Mutating a minibinder against a Haloglomus ester cyclase

The target was an ester cyclase from Haloglomus, or possibly one domain of it: MDASTATPTTVRERLTEAWNDHDREAMAERYAEELAVPNAEPDTRSRAEQLDAEMAFFESFPDATATIQDLFAAPDGDRVFVRWHVTATHDGNFAGIAPTGNSLSYEEWALYEVADGHITGIRATRDSLEMLEQLDALDWPPEEGEGSW

The starting design was an 86-residue helical minibinder: MKEKYKEIREKLLNDVSQLIFSVHENKTEEVIKLLRKIRELIKDFPKQYKVAEEALKKAEKGEPVDYFKLYRAVFYVINELNKLSQ

A model of the two together, with the target as the first chain:
């Protein structure tokens, strides 16, 4: 309700709440229309594209839940750092991996830029190898046997 | 030679990490770009190279790609490069 008085940490906390509800509209209220994503190509992303990616994640992990571990604002007042931990069950196709029923547990580190109460930039990193390991995607050769490729 | 294997392994880890999310998010141009990089990095592993080449050709044609097979091929190479760099 108080988006007009929101600090970067409050905006980022509200995003976590909306994310945990898997609520596209509530998440949309946290984002500007365009986001800078400086380590991506292209280095911008529309609000709709960001929401589509998040909703696709929830299709694969319908019980996904994130817990903030660290949250603090930069001295300039325009940025907030978050470290959050995600838990989920792999119940849908993810990146071409058929549902395994396995548990997923990983950490994400991200820097968010905030202006006028809305997120305007995201720079995030996560351990994708850890995720693939939890989804049984690292074993070679396939079940049929070594060298059957 | 050991330092070159470490460098290739690090590039592979980075590229496959980006590939996973690019595939999931349907970023077709980025997927194709990453598949080209991965194919070249694993050219000395003929079985896995063939898997990457097939994935790239299908992606360029807009045909379904077996990404699970590709991930396993890439991680096999990553593990072998780790052994060779020890």
């Amino acid at each position: 309700m108080d988006a007009s008085t929101a600090t970067p940490t409050t905006v980022r906390e509200r995003l976590t709440e909306a994310w945990n509800d898997h609520d596209r509209e509530a998440m949309a209220e946290r984002y500007a229309e365009e986001l800078a994503v400086p380590n991506a190509e292209p280095d911008t992303r529309s609000r709709a594209e960001q929401l589509d990616a998040e909703m696709a994640f929830f299709e694969s992990f319908p019980d996904a839940t994130a817990t903030i571990q660290d949250l603090f604002a930069a001295p300039d007042g325009d940025r907030v750092f978050v470290r959050w931990h995600v838990t989920a069950t792999h119940d849908g196709n993810f990146a071409g991996i058929a549902p395994t029923g396995n548990s997923l547990s990983y950490e994400e580190w991200a820097l968010y830029e905030v202006a006028d109460g809305h997120i305007t930039g995201i720079r995030a990193t996560r351990d994708s190898l850890e995720m693939l390991e939890q989804l049984d995607a690292l074993d070679w050769p396939p079940e049929e046997g070594e060298g059957s490729w | 030679m050991k330092e070159k294997y470490k460098e290739i392994r690090e590039k592979l880890l980075n590229d496959v990490s980006q590939l996973i999310f690019s595939v999931h998010e349907n970023k077709t141009e980025e997927v194709i770009k990453l598949l080209r990089k991965i194919r070249e990095l694993i050219k000395d592993f003929p079985k896995q190279y063939k898997v990457a080449e097939e994935a790239l050709k299908k992606a360029e044609k807009g045909e379904p790609v077996d990404y699970f097979k590709l991930y396993r091929a890439v991680f096999y190479v990553i593990n072998e490069l780790n052994k060779l760099s020890q």

The site consisted largely of target loops. Helix 1 of the binder lay against the target's Ala56, Phe94 and Ala95, while helix 4 met a stretch running from Leu129 to Trp140 that mixes nonpolar side chains with aspartates. All structures and binding effects described here came from computation rather than measurement. Each mutant was built on the working design, the best one found up to that point, and compared with it.

1. For the p.Tyr76Ile mutant, predicted binding persisted essentially unchanged. In helix 4 of the binder, Tyr76 had rested against the target's Trp140, whereas the smaller isoleucine only grazed the target's Glu146. That particular aromatic contact therefore seemed dispensable. The starting sequence remained the working design.

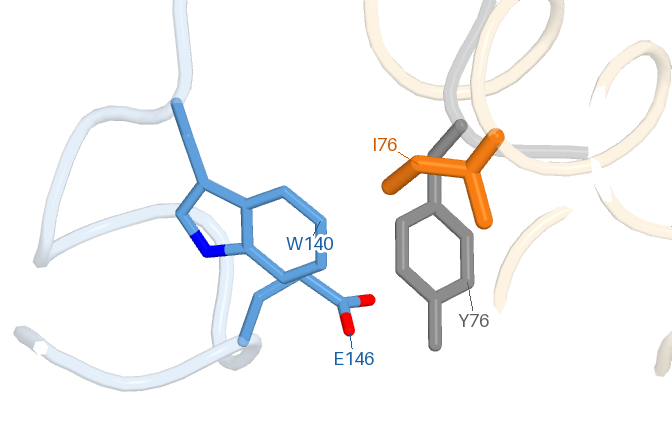
The p.Tyr76Ile mutation near target Trp140 and Glu146, with the old side chain gray, the new one orange and target residues blue. In every panel, a dashed line is a polar contact in that particular model; some don't hold up in repeat predictions, and the text doesn't count them.

2. Binding after p.Arg72Met was predicted to be far weaker. The binder's Arg72, also in helix 4, had hydrogen bonded to the backbone of target Asp136 and Asp139 and leaned on Trp140. With methionine, the binder could not be placed reliably on the target, so there were no new contacts to interpret. Methionine is long like arginine but lacks its charge and hydrogen-bond donors, a plausible reason for the loss. Arginine was retained.

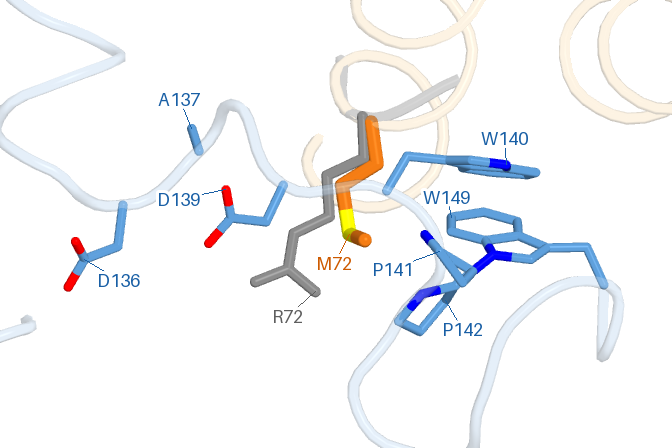
The p.Arg72Met mutant laid onto the earlier design's pose, near target Asp136, Asp139 and Trp140.

3. The p.Lys33Ile mutant was expected to bind the target about as well as the working design. Lys33, in binder helix 2, had only brushed the target's Glu41, and isoleucine made no consistent contact. There was apparently little to lose here at this stage, and the mutation was not adopted.

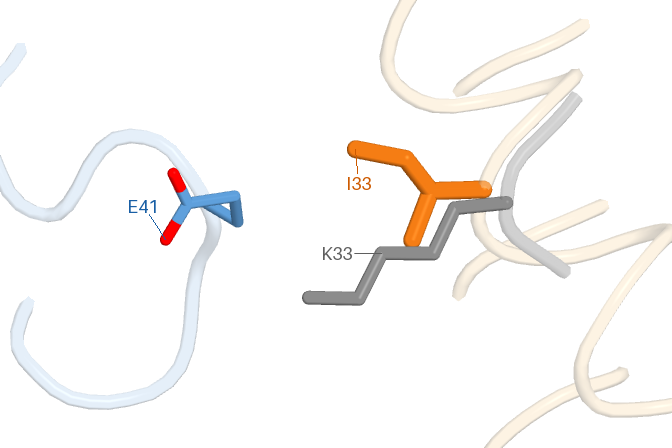
The p.Lys33Ile mutation and target Glu41.

4. Against the working design, p.Glu30Ser was predicted to make a better binder. Glu30, in binder helix 2, had sat at the edge of contact with the target's Glu41, one acid near another. Serine settled against Glu41 and hydrogen bonded to its backbone. A short, neutral side chain probably allowed a closer approach without charge repulsion. The gain came even though the binder's Arg72 lost its contacts with target Asp136 and Trp140. This mutant became the working design.

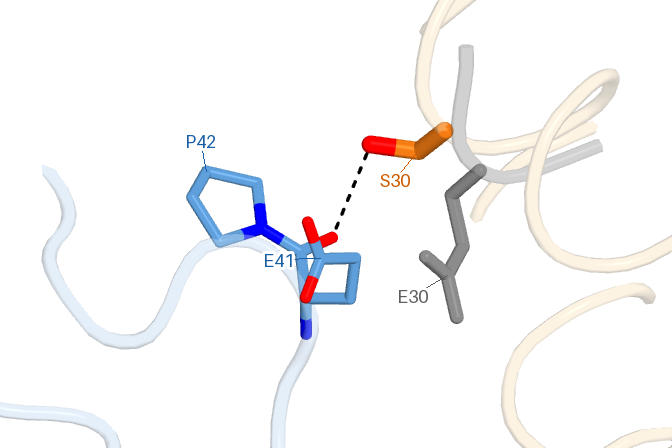
The p.Glu30Ser mutation beside target Glu41 and Pro42.

5. For the p.Arg72His mutant, modelled binding stayed about level. In the current working design, the binder's Arg72 lay against target Trp149, while histidine hydrogen bonded to the backbone of target Ala137. Its tolerance, where methionine had failed, suggested that this position needed a polar side chain capable of hydrogen bonding more than arginine itself. With no clear gain, arginine stayed.

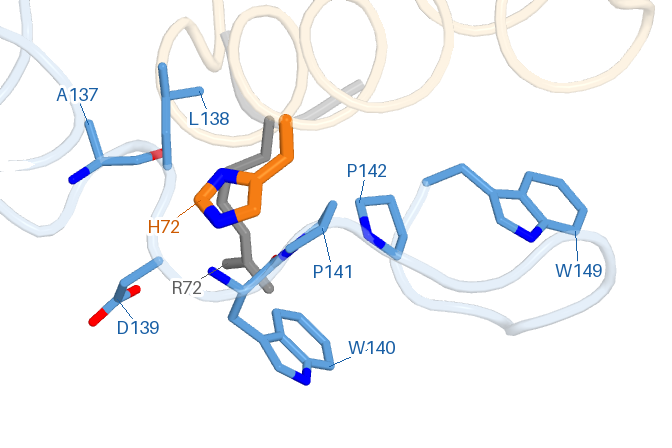
The p.Arg72His mutation among target Ala137, Asp139, Trp140 and Trp149.

6. Binding after p.Asn79Tyr was computed to be stronger. Asn79, late in binder helix 4, had made no lasting contact, but tyrosine reached the target's Trp140 and Pro142. The binder's Phe75 and Tyr76 also came to touch Pro142, although Tyr76 left Trp140. Aromatic rings fit well against both tryptophan and proline, so the larger side chain likely covered nonpolar surface that asparagine could not. Tyr79 was carried forward.

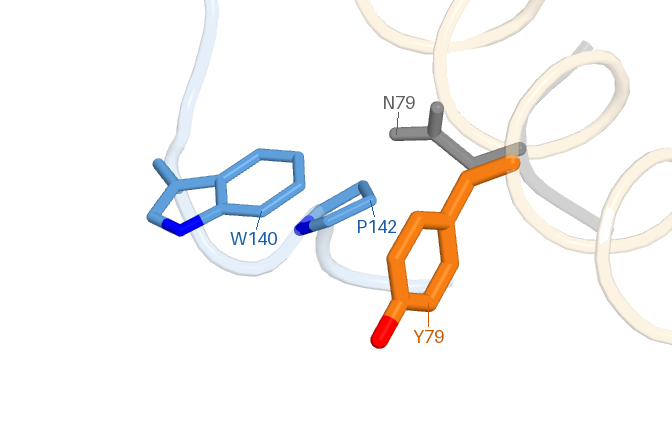
The p.Asn79Tyr mutation with target Trp140 and Pro142.

7. The p.Phe21Met mutant was predicted to bind the target less well. Phe21, in binder helix 1, had nestled among target Phe94, Arg126 and Met131, whereas methionine only skimmed the first two. The binder's nearby His24 also exchanged its hydrogen bond to the backbone of target Ala95 for one to Phe57. A broad, rigid ring probably filled this space better than a flexible chain. Phenylalanine was kept.

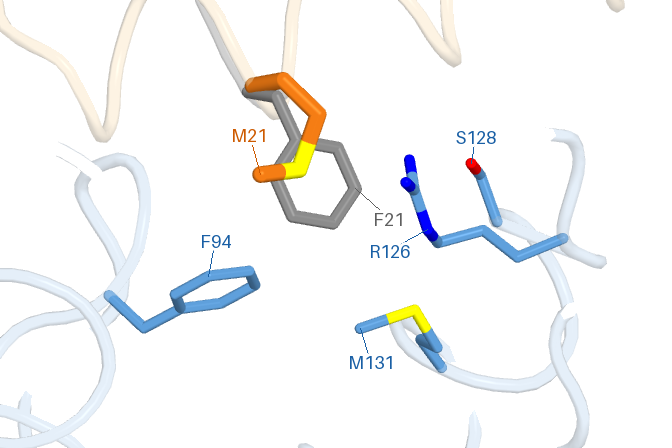
The p.Phe21Met mutation near target Phe94, Arg126 and Met131.

8. Relative to the working design, p.Arg72Ala left a much poorer binder in the prediction. The binder's Arg72 had by now formed a salt bridge with target Asp139 and a hydrogen bond to the backbone of Ala137. Alanine could offer neither and merely lay against target Trp140. Both nonpolar replacements had thus fared badly while histidine had been tolerated, pointing to hydrogen bonding with this loop as the likely requirement. The mutation was discarded.

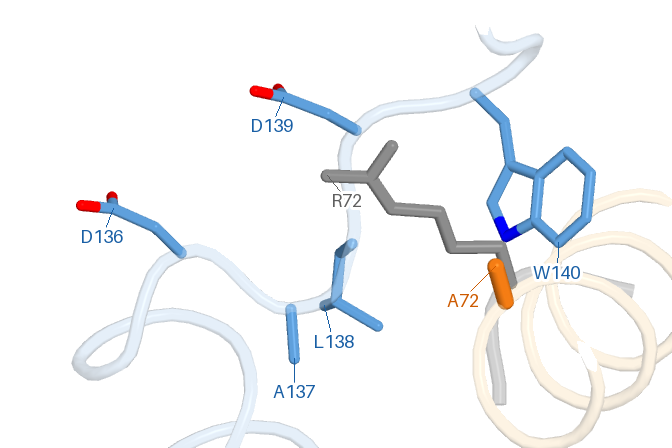
The p.Arg72Ala mutation beside the target loop from Asp136 to Trp140.

9. For the mutant combining p.Leu13Ile and p.Lys27Met, predicted binding deteriorated. In binder helix 1, isoleucine kept the contact that Leu13 had made with target Leu129. In the following loop, methionine removed a like-charge pairing between the binder's Lys27 and the target's Arg45, and touched target Ala40. These changes looked harmless or even helpful, and did not explain the decline. The binder's His24 again lost its hydrogen bond to target Ala95, which may have contributed. Neither mutation could be blamed individually, and both were dropped.

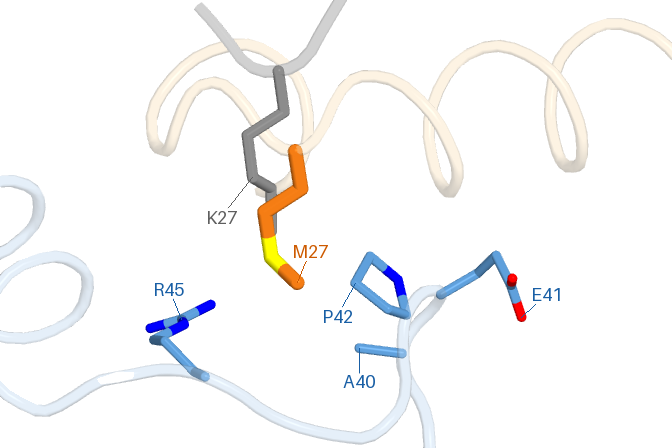
The p.Lys27Met mutation near target Ala40, Glu41, Pro42 and Arg45.

10. Binding after p.Ser17Asn together with p.Ala59Val was modelled as stronger. In binder helix 1, Ser17 had hydrogen bonded to target Ser128, and the longer asparagine bonded to Arg126 instead. The binder's Asn14 and Gln18 newly engaged target Asn39, and its Arg72 gained a salt bridge with target Glu146, although binder Leu13 and Glu25 lost contacts. Position 59, in binder helix 3, had no consistent target contact as either residue. Asn17 was thus the likelier contributor, but an indirect effect of valine could not be excluded. Both entered the working design.

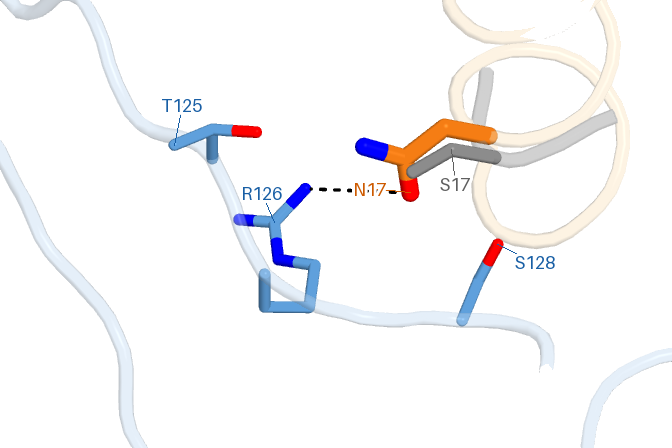
The p.Ser17Asn mutation with target Thr125, Arg126 and Ser128.

11. The p.Ser30Glu mutant, which restored the original residue, was expected to bind the target far worse. The binder's Ser30 had hydrogen bonded to the backbone of target Glu41, whereas glutamate lay against Pro42 instead. The effect spread to binder helix 1, where Asn14 and Gln18 let go of target Asn39 and Asn17 switched from target Arg126 to Ser128. A longer, acidic side chain at position 30 seemed to disturb this whole polar network. Serine stayed.

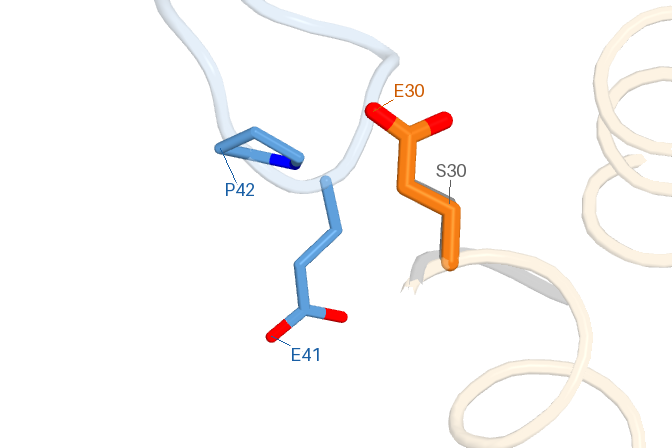
The p.Ser30Glu mutation beside target Glu41 and Pro42.

12. Compared with the working design, p.Lys47Arg left predicted binding essentially unchanged. Lys47, in binder helix 3, had rested on the target's terminal Trp149. Arginine did the same and also touched target Ser148. The two long, basic side chains appeared interchangeable at this edge of the site, and lysine was retained.

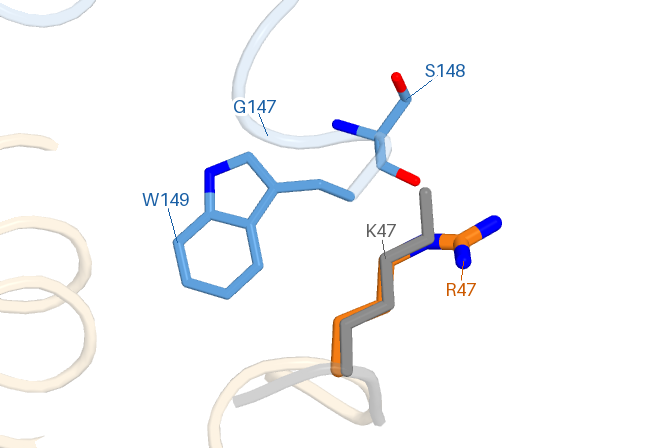
The p.Lys47Arg mutation near target Gly147, Ser148 and Trp149.

13. For the mutant carrying p.Lys47Met and p.Phe75Ile, computed binding deteriorated sharply. The binder's Met47 preserved lysine's contact with target Trp149 and added Ser148. In binder helix 4, Phe75 had spanned target Ser128, Leu129, Leu138 and Trp140, but isoleucine reached only the leucines. The binder's Asn14 and Gln18 also lost target Asn39. Removing the ring from this largely nonpolar patch was the more plausible cause, although neither mutation was tested alone. Neither was kept.

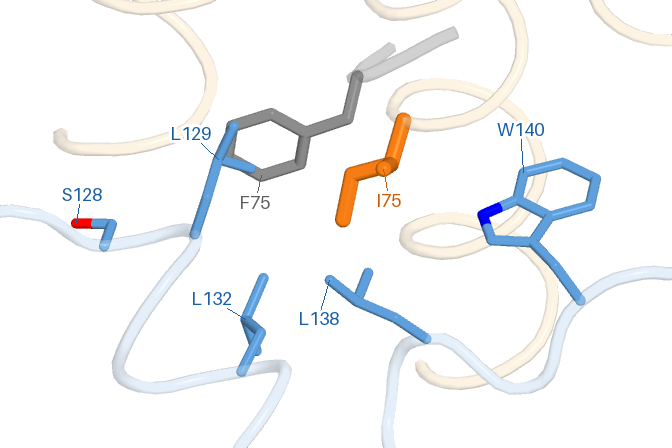
The p.Phe75Ile mutation among target Ser128, Leu129, Leu132, Leu138 and Trp140.

14. Binding after p.Phe68Lys was predicted to be tighter. Phe68, early in binder helix 4, had lain along target Ala137, Leu138 and Asp139, while lysine touched Ile97 and Ala137. The contacts alone did not account for the gain. A positive charge may have suited the neighborhood of target Asp136 and Asp139, but lysine formed no salt bridge in the model. Lys68 joined the working design.

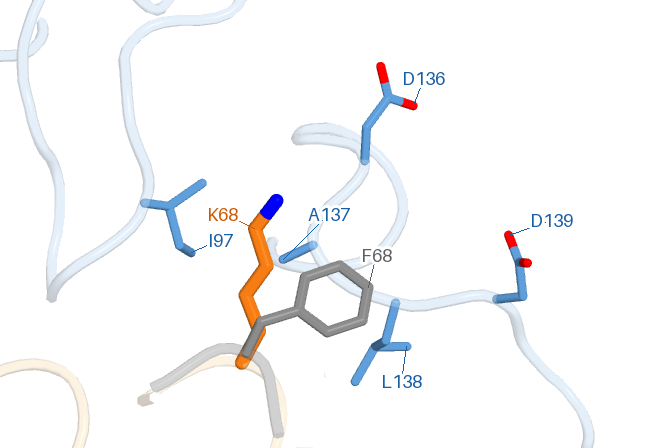
The p.Phe68Lys mutation near target Ile97 and the loop from Asp136 to Asp139.

15. The p.Lys69Met mutant was expected to bind the target about equally well. At this position in binder helix 4, lysine and methionine alike only grazed target Trp149. The binder's Arg72 lost its hydrogen bond to the backbone of target Asp139 without evident cost, suggesting that this particular bond was not essential. The working design stood.

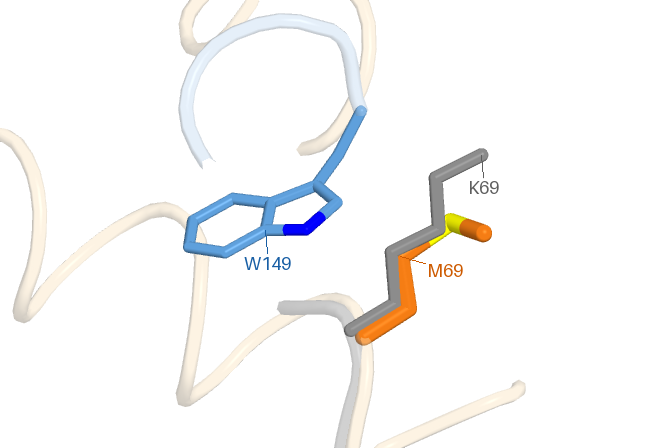
The p.Lys69Met mutation and target Trp149.

16. Against the current working design, a repeat of p.Tyr76Ile gave a binder of similar predicted strength. The binder's Tyr76 had touched target Pro142, and isoleucine touched Trp140, Pro142 and Glu146. The binder's Gln48 and Glu80 also picked up contacts with target Glu146 and Gly147, respectively. The added contacts brought no clear benefit, and position 76 again seemed to accept either side chain. Tyrosine remained.

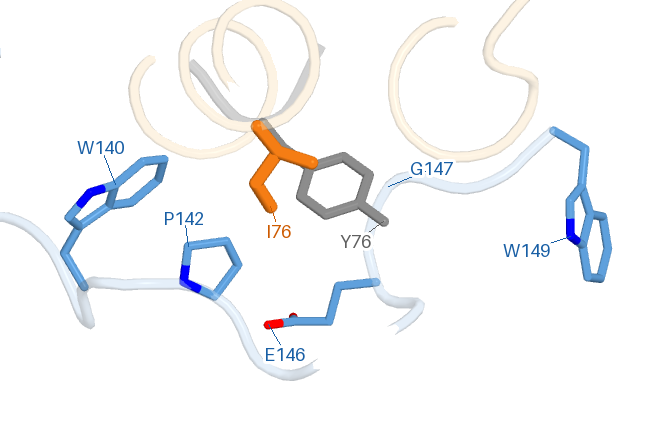
The p.Tyr76Ile mutation near target Trp140, Pro142 and Glu146.

17. For the p.Asn17Ala mutant, predicted binding declined. The binder's Asn17 had hydrogen bonded to both the backbone and the side chain of target Arg126, while alanine came only just within reach of Ser128. The binder's Asn14 and Gln18 lost target Asn39, and new contacts by its Leu13, Gln18 and Glu25 did not compensate. The asparagine amide, which can both donate and accept hydrogen bonds, probably helped to hold helix 1 in position. Asn17 was kept.

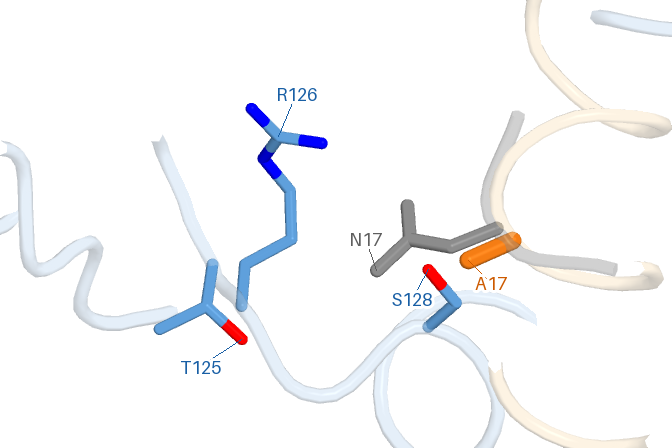
The p.Asn17Ala mutation with target Thr125, Arg126 and Ser128.

The best design overall carried p.Ser17Asn, p.Glu30Ser, p.Ala59Val, p.Phe68Lys and p.Asn79Tyr. Its interface was modelled with confidence, and it was predicted to bind far better than the starting design.

Its sequence was: MKEKYKEIREKLLNDVNQLIFSVHENKTESVIKLLRKIRELIKDFPKQYKVAEEALKKVEKGEPVDYKKLYRAVFYVIYELNKLSQ

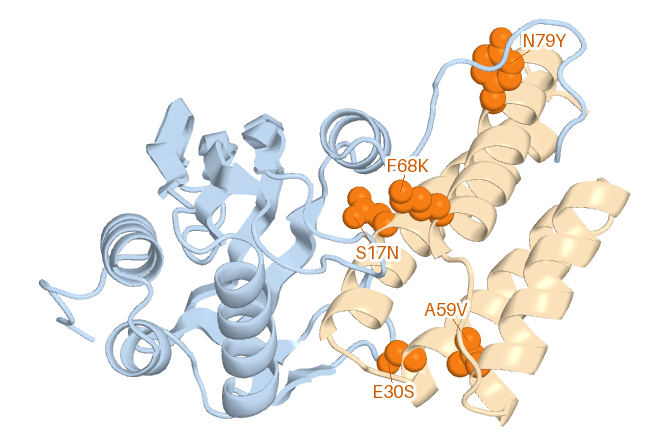
The whole final complex, with the target pale blue, the binder pale orange and the side chains that differ from the start as orange spheres.

For this target, the predictions favored aromatic side chains on the nonpolar patches: binder Phe21 against target Phe94 and Arg126, Tyr79 against target Trp140 and Pro142, and probably Phe75 against target Leu129, Leu132 and Trp140. Around these, they favored well-placed polar groups: binder Asn17 at target Arg126, a small, neutral Ser30 at target Glu41, and arginine or histidine at binder position 72, facing the target loop around Asp139. Lysine was preferred to phenylalanine at binder position 68. The binder's His24 and Tyr71 hydrogen bonded to the backbone of target Ala95, but neither was mutated, so their importance remained untested. Binder positions 33, 47, 69 and 76 tolerated the single substitutions tried. The predictions argued against glutamate at binder position 30, nonpolar residues at 72, alanine at 17, and giving up the ring at 21 or, less certainly, at 75.